Designing a minibinder against ribosome-recycling factor

The target is ribosome-recycling factor from the Terrabacteria group.

Target sequence: MNNTAGRKFFSRPFFLLWTLLVGLQSAPVTFAAEPAAKPVTTAADAQASIATVDDLFDEAERRMQKAVETLKQDVASLRVDQASAALVDRITVDYYGTPTPLNQVATISVPEARLLVIQPWDRKLLSDIEKAIRNSALGINPNNDGQVIRLAIPPFTEERRRELVKTLHKKLDEHKVVVRNVRRNVQDNLQDRVKKKEVSEDELKRSTERLQKLTDRYIEEMNKIGQAKEKEIL

Starting binder sequence: SSALEKALKDVVEYLPDQQDELMKHDDPEAKEKRELRRQFLLLLFSILQNGSITQEQIQQAQNYMIEIENQ

Predicted starting complex, target first:
């Protein structure tokens, strides 16, 4: 009998990894083709997205939540004198001929408030990472000890901190306007539905109160995000 | 598991010896061999960073090991 398995004498590291991975495949996949049979009604769901008052409120909440998430992203981009992995997000190193994001080839940690530590999975990258950081617009001189790269983040001046707070308040106000615009659009839609006799005047009153409570909840969440960031800056 | 983490790290330390030899050559075959190993290393780093491995990642790792061995 011909052995068609191909005698794969994996190197010792491959063999050990292979054996452990086979052991992890212990749970059978019971799912067969049914995930591909996720109801094709998803398209039908999308086409009926704003047919009822409840659908209108679901869409409004989705838009308000998106505004909060966008605010969180904008607030995270405001630089502080604390180390974070985000400071080196845009740095790439050449890894075996291809520019590769630093976070894919290194563990990035923040052991102290103004210290960023970069530990590459491959120590041969240390000098390349050091050079990439020196050549970046980051403006921080890396310390290479042969095992990790350390970045000491300089403190921001008081003037710079005040500028960041002004920017924070501007961003906060911009996102609150987005939430208030969603409220206005829903209110106008509800009034049009009353005009068309699709919604009663009693339902309009209840829905207007529901809308105000929804809006107030998201505005308060934005205020909490802004207050927390302002405290971190100052 | 600790055994899986060590086996992953052992492969991460093993592949660079092959990559260093492949980097001495500029022909398209050597570049493709380097890229295959680079992709496998990045998968291994992702598994090590997450501290867990999915069924899809198991299959991918096995496919990489087979493809590298068949070269």
């Amino acid at each position: 009998m011909n052995n068609t398995a191909g005698r794969k004498f994996f190197s010792r590291p491959f063999f050990l990894l292979w054996t452990l991975l086979v052991g992890l495949q212990s749970a059978p996949v019971t799912f067969a083709a049914e995930p591909a049979a996720k109801p094709v009604t998803t398209a039908a769901d999308a086409q009926a997205s704003i047919a009822t008052v409840d659908d209108l409120f679901d869409e409004a909440e989705r838009r308000m939540q998106k505004a909060v998430e966008t605010l969180k992203q904008d607030v995270a981009s405001l630089r502080v004198d604390q180390a974070s992995a985000a400071l080196v997000d845009r740095i790439t190193v050449d890894y075996y001929g291809t520019p590769t994001p630093l976070n894919q080839v290194a563990t990035i940690s923040v052991p102290e408030a103004r210290l960023l530590v970069i530990q590459p999975w491959d120590r041969k990258l240390l000098s390349d990472i050091e050079k990439a950081i020196r050549n970046s617009a980051l403006g921080i001189n890396p310390n290479n000890d042969g095992q990790v790269i350390r970045l000491a983040i300089p403190p921001f001046t008081e003037e710079r901190r005040r500028e960041l707070v002004k920017t924070l308040h501007k961003k906060l106000d911009e996102h609150k306007v987005v939430v208030r615009n969603v409220r206005r659009n829903v209110q106008d839609n509800l009034q049009d539905r009353v005009k068309k006799k699709e919604v009663s005047e009693d339902e309009l009153k209840r829905s207007t109160e529901r809308l105000q409570k929804l809006t107030d909840r998201y505005i308060e969440e934005m205020n909490k995000i802004g207050q927390a960031k302002e405290k971190e800056i100052l | 598991s600790s055994a899986l983490e060590k086996a992953l790290k052992d492969v991460v330390e093993y592949l660079p010896d092959q990559q260093d030899e492949l980097m001495k050559h500029d022909d398209p075959e050597a570049k493709e061999k380097r890229e295959l190993r680079r992709q496998f290393l990045l998968l291994l780093f992702s598994i090590l960073q997450n501290g867990s491995i999915t069924q899809e990642q198991i299959q991918q790792a096995q496919n990489y090991m087979i493809e590298i061995e068949n070269q």

All structures and binding effects here are computed rather than measured, and could be mistaken.

The L15V+Q62H variant is predicted to bind less tightly than the starting design, which remains the incumbent. In the binder's first helix, valine keeps leucine's contact with target F14. In its third helix, H62 hydrogen-bonds to target W18 but gives up glutamine's contacts with L21 and Q25, while binder I66 loses W18. Either substitution could be responsible.

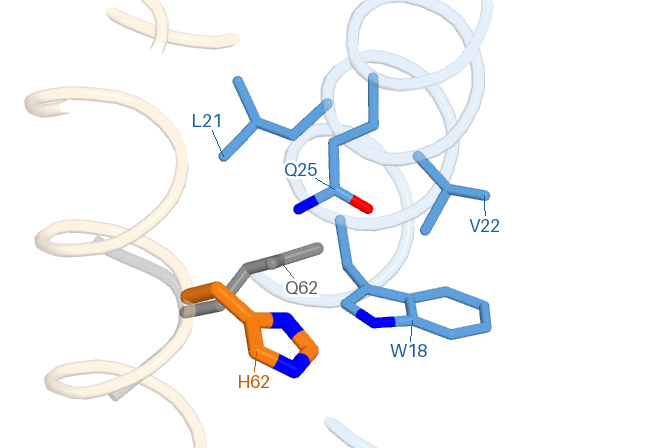
Q62H beside target W18, L21, V22 and Q25, with the old side chain gray, the new one orange and target residues blue. Each close-up shows one of several predicted models, with close polar atoms joined by dashes; the text follows the consensus of the predictions, so the two can differ.

P16M+M65T disfavors predicted binding and is dropped. In the first helix, M16 rests against target D122, which proline only grazes. In the third, T65 keeps methionine's aromatic partners, target F10, F14 and W18, but loses L17. A short, polar threonine may fill this hydrophobic patch poorly, though its effect is not isolated.

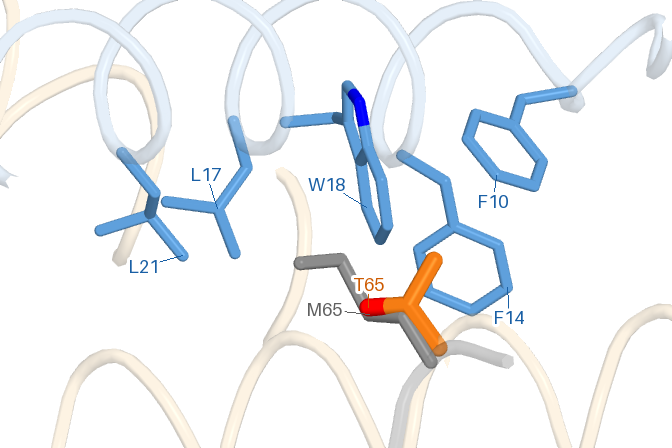
M65T among target F10, F14, L17, W18 and L21.

The modelled interface after Q19N is plausibly as stable as before, so the incumbent stays. The shorter amide still lies against target Y96. Binder D20 and the backbone of P16 gain hydrogen bonds to that tyrosine, but binder L41 loses touch with it and Q49 loses its bond to target N103. These changes may cancel out.

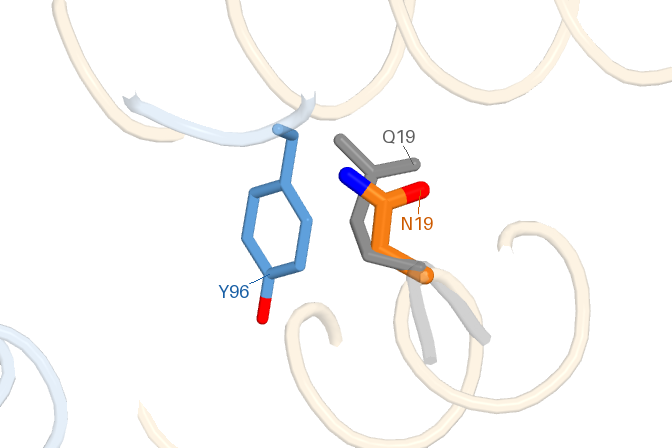
Q19N next to target Y96.

The R38H+M65Y variant is expected to bind far less tightly than the incumbent. It cannot be placed reliably on the target, so only the old contacts offer clues. In the binder's second helix, R38 lies along target Y95, Y96 and T98 and hydrogen-bonds to T100. Histidine may lack that reach, or a rigid tyrosine may crowd the patch that flexible M65 occupies.

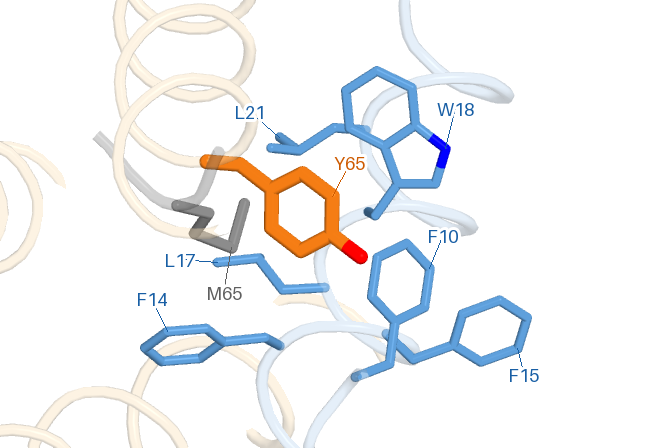
M65Y with target F10, F14, F15, L17, W18 and L21.

Q62T has a roughly neutral influence on predicted binding and is not kept. Threonine only brushes target W18 and L21 and loses the hydrogen bond to Q25, while binder I66 again parts from W18. Glutamine's contacts here therefore seem dispensable, and their loss alone probably does not explain the L15V+Q62H result.

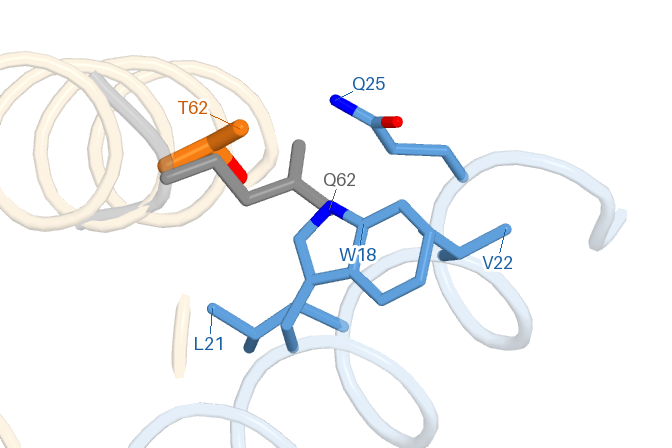
Q62T near target W18, L21, V22 and Q25.

The modelled interface after P16K is plausibly more stable, and this variant becomes the incumbent. Where proline hardly reaches the target, lysine hydrogen-bonds to the backbone of W121 and lies against D122. A positive side chain suits that acidic neighbor, and removing proline may also relax the first helix. The gain comes even though binder Q49 loses its bonds to the target backbone.

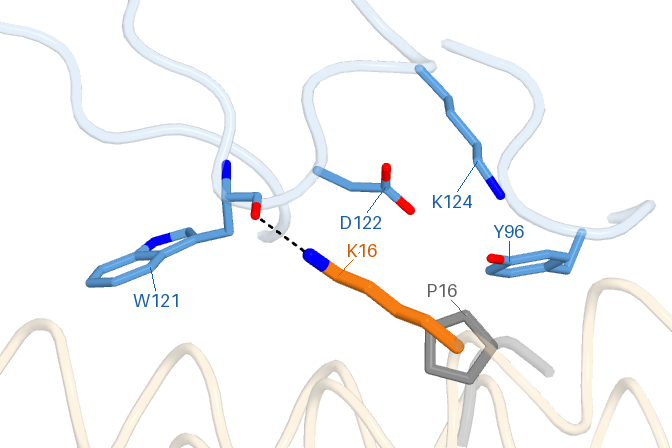
P16K with target Y96, W121, D122 and K124.

The V11T+F45I variant is predicted to bind far less tightly than the incumbent. In the first helix, T11 loses target P13 and brings a hydroxyl to the nonpolar F14 and L17. In the second, I45 keeps target W121 but loses Y95 and V105, which phenylalanine's ring reaches. Both substitutions thin the hydrophobic packing, and either could account for the drop.

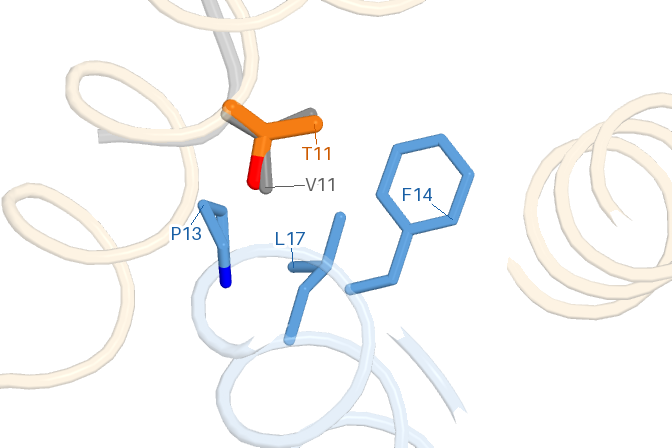
V11T against target P13, F14 and L17.

Q49N+E69I favors predicted binding, and both substitutions join P16K in the incumbent. In the second helix, N49 replaces a loosely engaged glutamine and hydrogen-bonds to target T107, W121 and the backbone of A106. Near the binder's C terminus, I69 contacts target K8 and F10, where glutamate meets F10 and F14. A nonpolar residue may suit these aromatic surroundings better, but this pair alone cannot assign the credit.

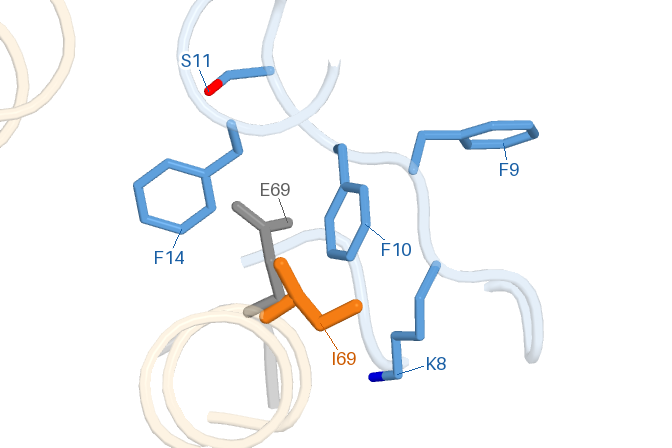
E69I beside target K8, F9, F10, S11 and F14.

The modelled interface after D20E+I68F is plausibly less stable, so neither substitution is kept. Binder E20 preserves the salt bridge to target K124, and F68 still touches target F14. Elsewhere, binder R38 loses its hydrogen bond to target T100 and L41 loses target Y96, although other contacts form. The larger side chains may shift how the binder sits.

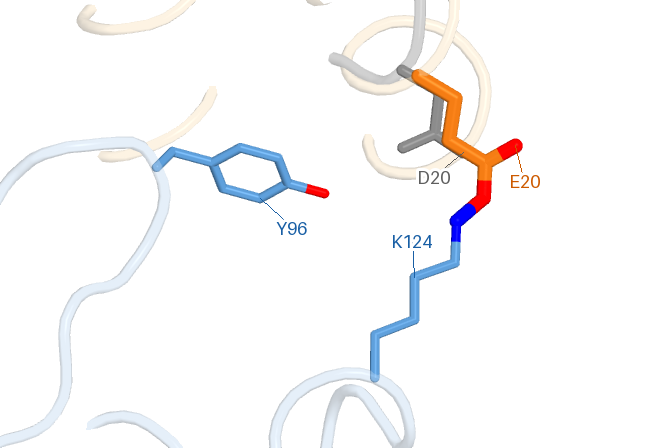
D20E with target Y96 and K124.

The L42K+I58E variant is expected to bind much more weakly than the incumbent, and no trustworthy bound structure emerges. Beforehand, L42 in the second helix nestles against target Y95, T100 and Q104, and I58 in the third against target L21, L24 and Q25. Burying a charge at either site is probably costly, since none of these partners offers an opposite charge.

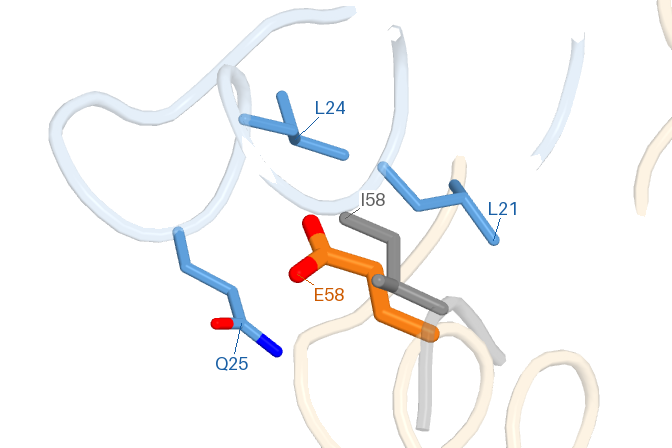
I58E facing target L21, L24 and Q25.

N49Q has a roughly neutral influence on predicted binding, and the incumbent keeps N49. Restoring glutamine removes the hydrogen bonds to target A106, T107 and W121 at little apparent cost. Because this reversal leaves I69 in place, it suggests that E69I supplies most of the gain from Q49N+E69I.

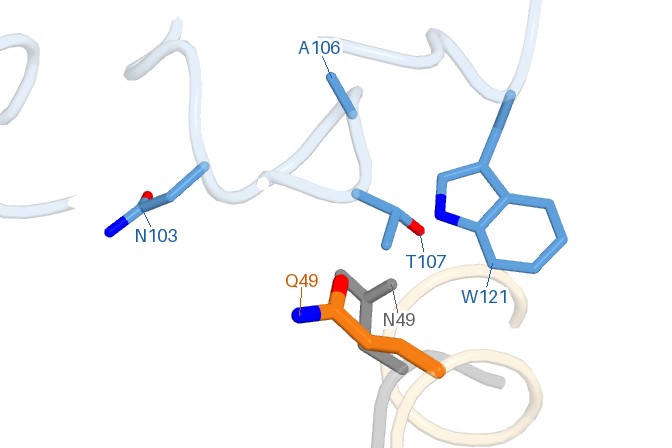
N49Q near target N103, A106, T107 and W121.

The modelled interface after Q19N, now made on the updated incumbent, is plausibly more stable, and the substitution is carried forward. N19 keeps target Y96, which again gains hydrogen bonds from binder D20 and the backbone at position 16. This time K16 also trades its bond to target W121 for a salt bridge with D122. Proline cannot form that bridge, which may explain why the same substitution is neutral in the starting design.

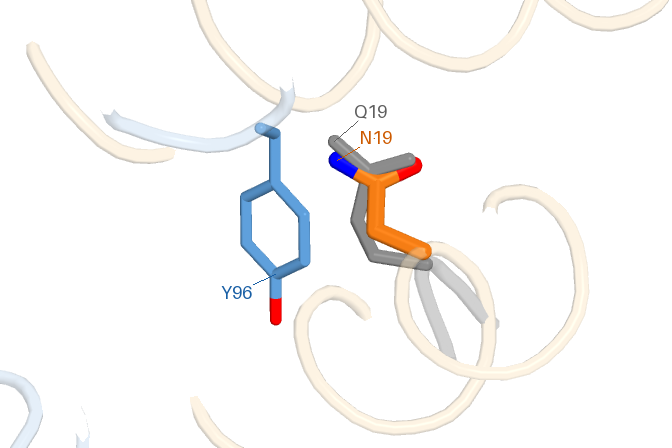
Q19N alongside target Y96.

Taken alone, the R34T variant is predicted to bind about as tightly as the incumbent, which stays. In the second helix, threonine settles against target Y96, which arginine only skims. With several binder residues already around that tyosine ring, further contact may add little.

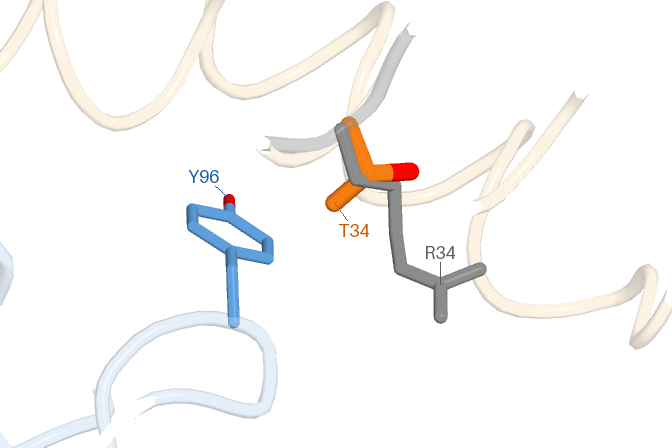
R34T beside target Y96.

I69Y has a roughly neutral influence on predicted binding and is set aside. Tyrosine covers target K8, F9 and F10, just as isoleucine now does, so the site appears to accept either an aliphatic or an aromatic side chain. Elsewhere, binder Q55 gains contact with target Q25, and binder K16 loses its salt bridge, a caution against giving that bridge too much weight.

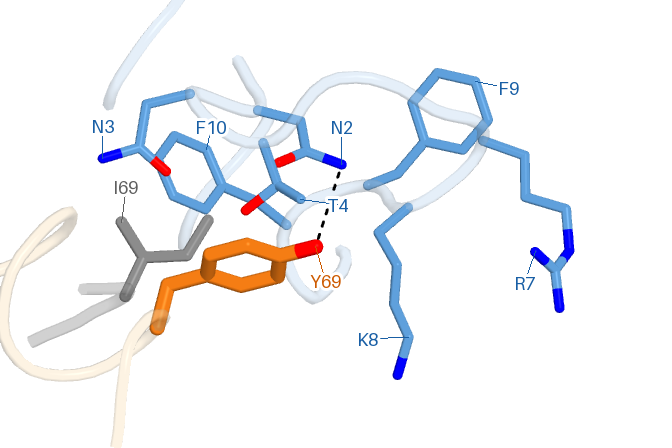
I69Y with target residues including R7, K8, F9 and F10.

The modelled interface after F45W is plausibly less stable, so F45 stays. Tryptophan keeps target W121, reaches D122 and hydrogen-bonds to Y95, but gives up phenylalanine's snug fit against Y95 and V105. Binder L48 also loses target W121. The larger ring may fit this site poorly, in a way that a new hydrogen bond does not repay.

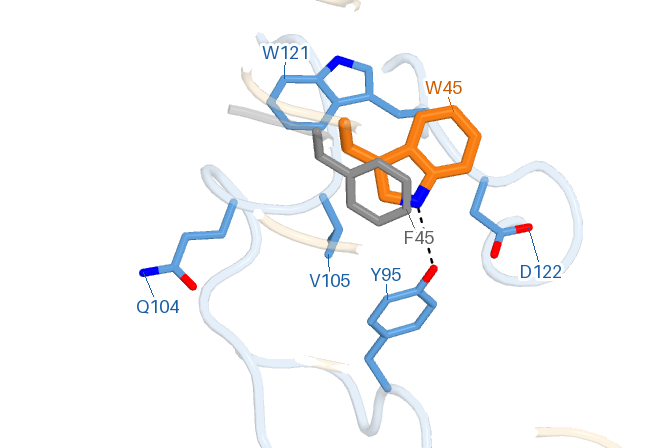
F45W among target Y95, Q104, V105, W121 and D122.

The N19E+L42S variant is expected to bind far less tightly than the incumbent, and its position on the target is too uncertain to show new contacts. Glutamate would put a charge beside target Y96, while serine would remove leucine's nonpolar bulk from target T100 and Q104. Both variants that replace binder L42 fare very poorly, which hints at its importance without isolating it.

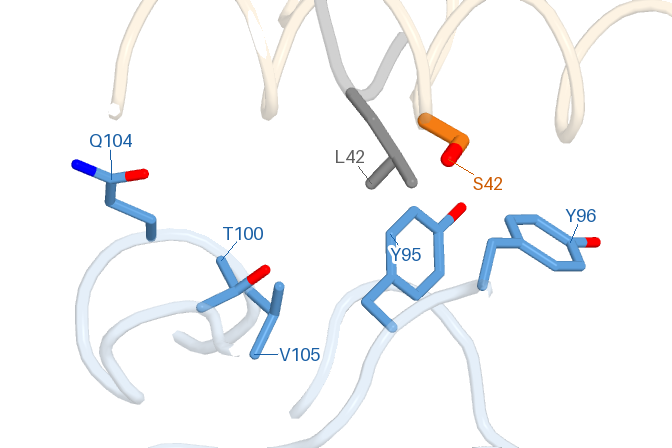
L42S near target Y95, Y96, T100, Q104 and V105.

K9V+N49H has a roughly neutral influence on predicted binding, leaving the incumbent unchanged. Binder K9 scarcely reaches target W121, and valine makes no lasting contact. H49 gives up asparagine's hydrogen bonds to target T107 and W121, again suggesting that they contribute little.

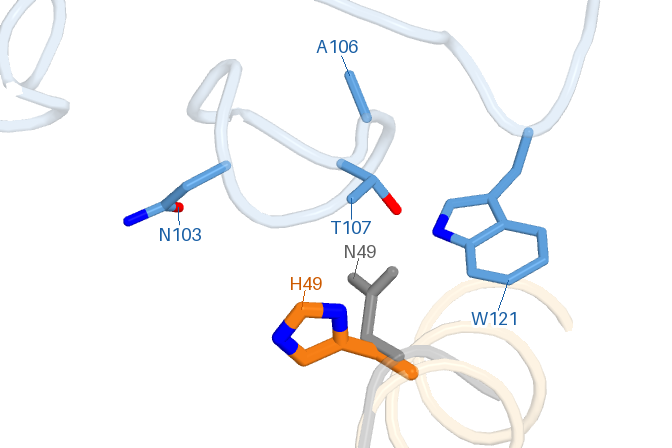
N49H with target N103, A106, T107 and W121.

The best design overall carries P16K+Q19N+Q49N+E69I. It is predicted to bind far better than the starting design, and its interface is modelled with confidence.

Final binder sequence: SSALEKALKDVVEYLKDQNDELMKHDDPEAKEKRELRRQFLLLLFSILNNGSITQEQIQQAQNYMIEIINQ

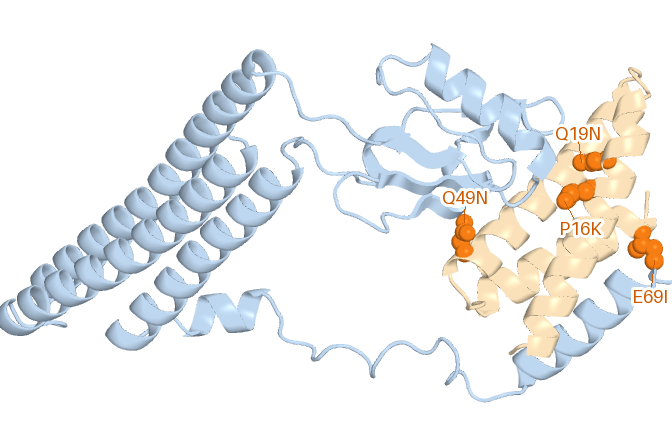
The final complex, with the target pale blue, the binder pale orange and side chains that differ from the start as orange spheres.

The predictions favor a binder that covers two largely hydrophobic areas of this target. Along the target helix bearing F14, L17, W18, L21 and L24, they favor nonpolar side chains at binder V11, I58 and M65, although the evidence for each comes from paired substitutions. At binder position 69, beside target F9 and F10, isoleucine or tyrosine appears preferable to glutamate.

Around target Y95, Y96 and W121, they favor phenylalanine at binder position 45 and, less certainly, leucine at 42 and arginine at 38. At the polar edge of this area, they favor lysine at 16 beside target D122, together with asparagine at 19 against target Y96, while binder D20 pairs with target K124. Binder positions 9, 34, 49 and 62 tolerate at least some change.

The predictions argue against charged or small polar residues in the hydrophobic patches, against resizing the side chain at position 45, and against giving up close packing for an extra hydrogen bond.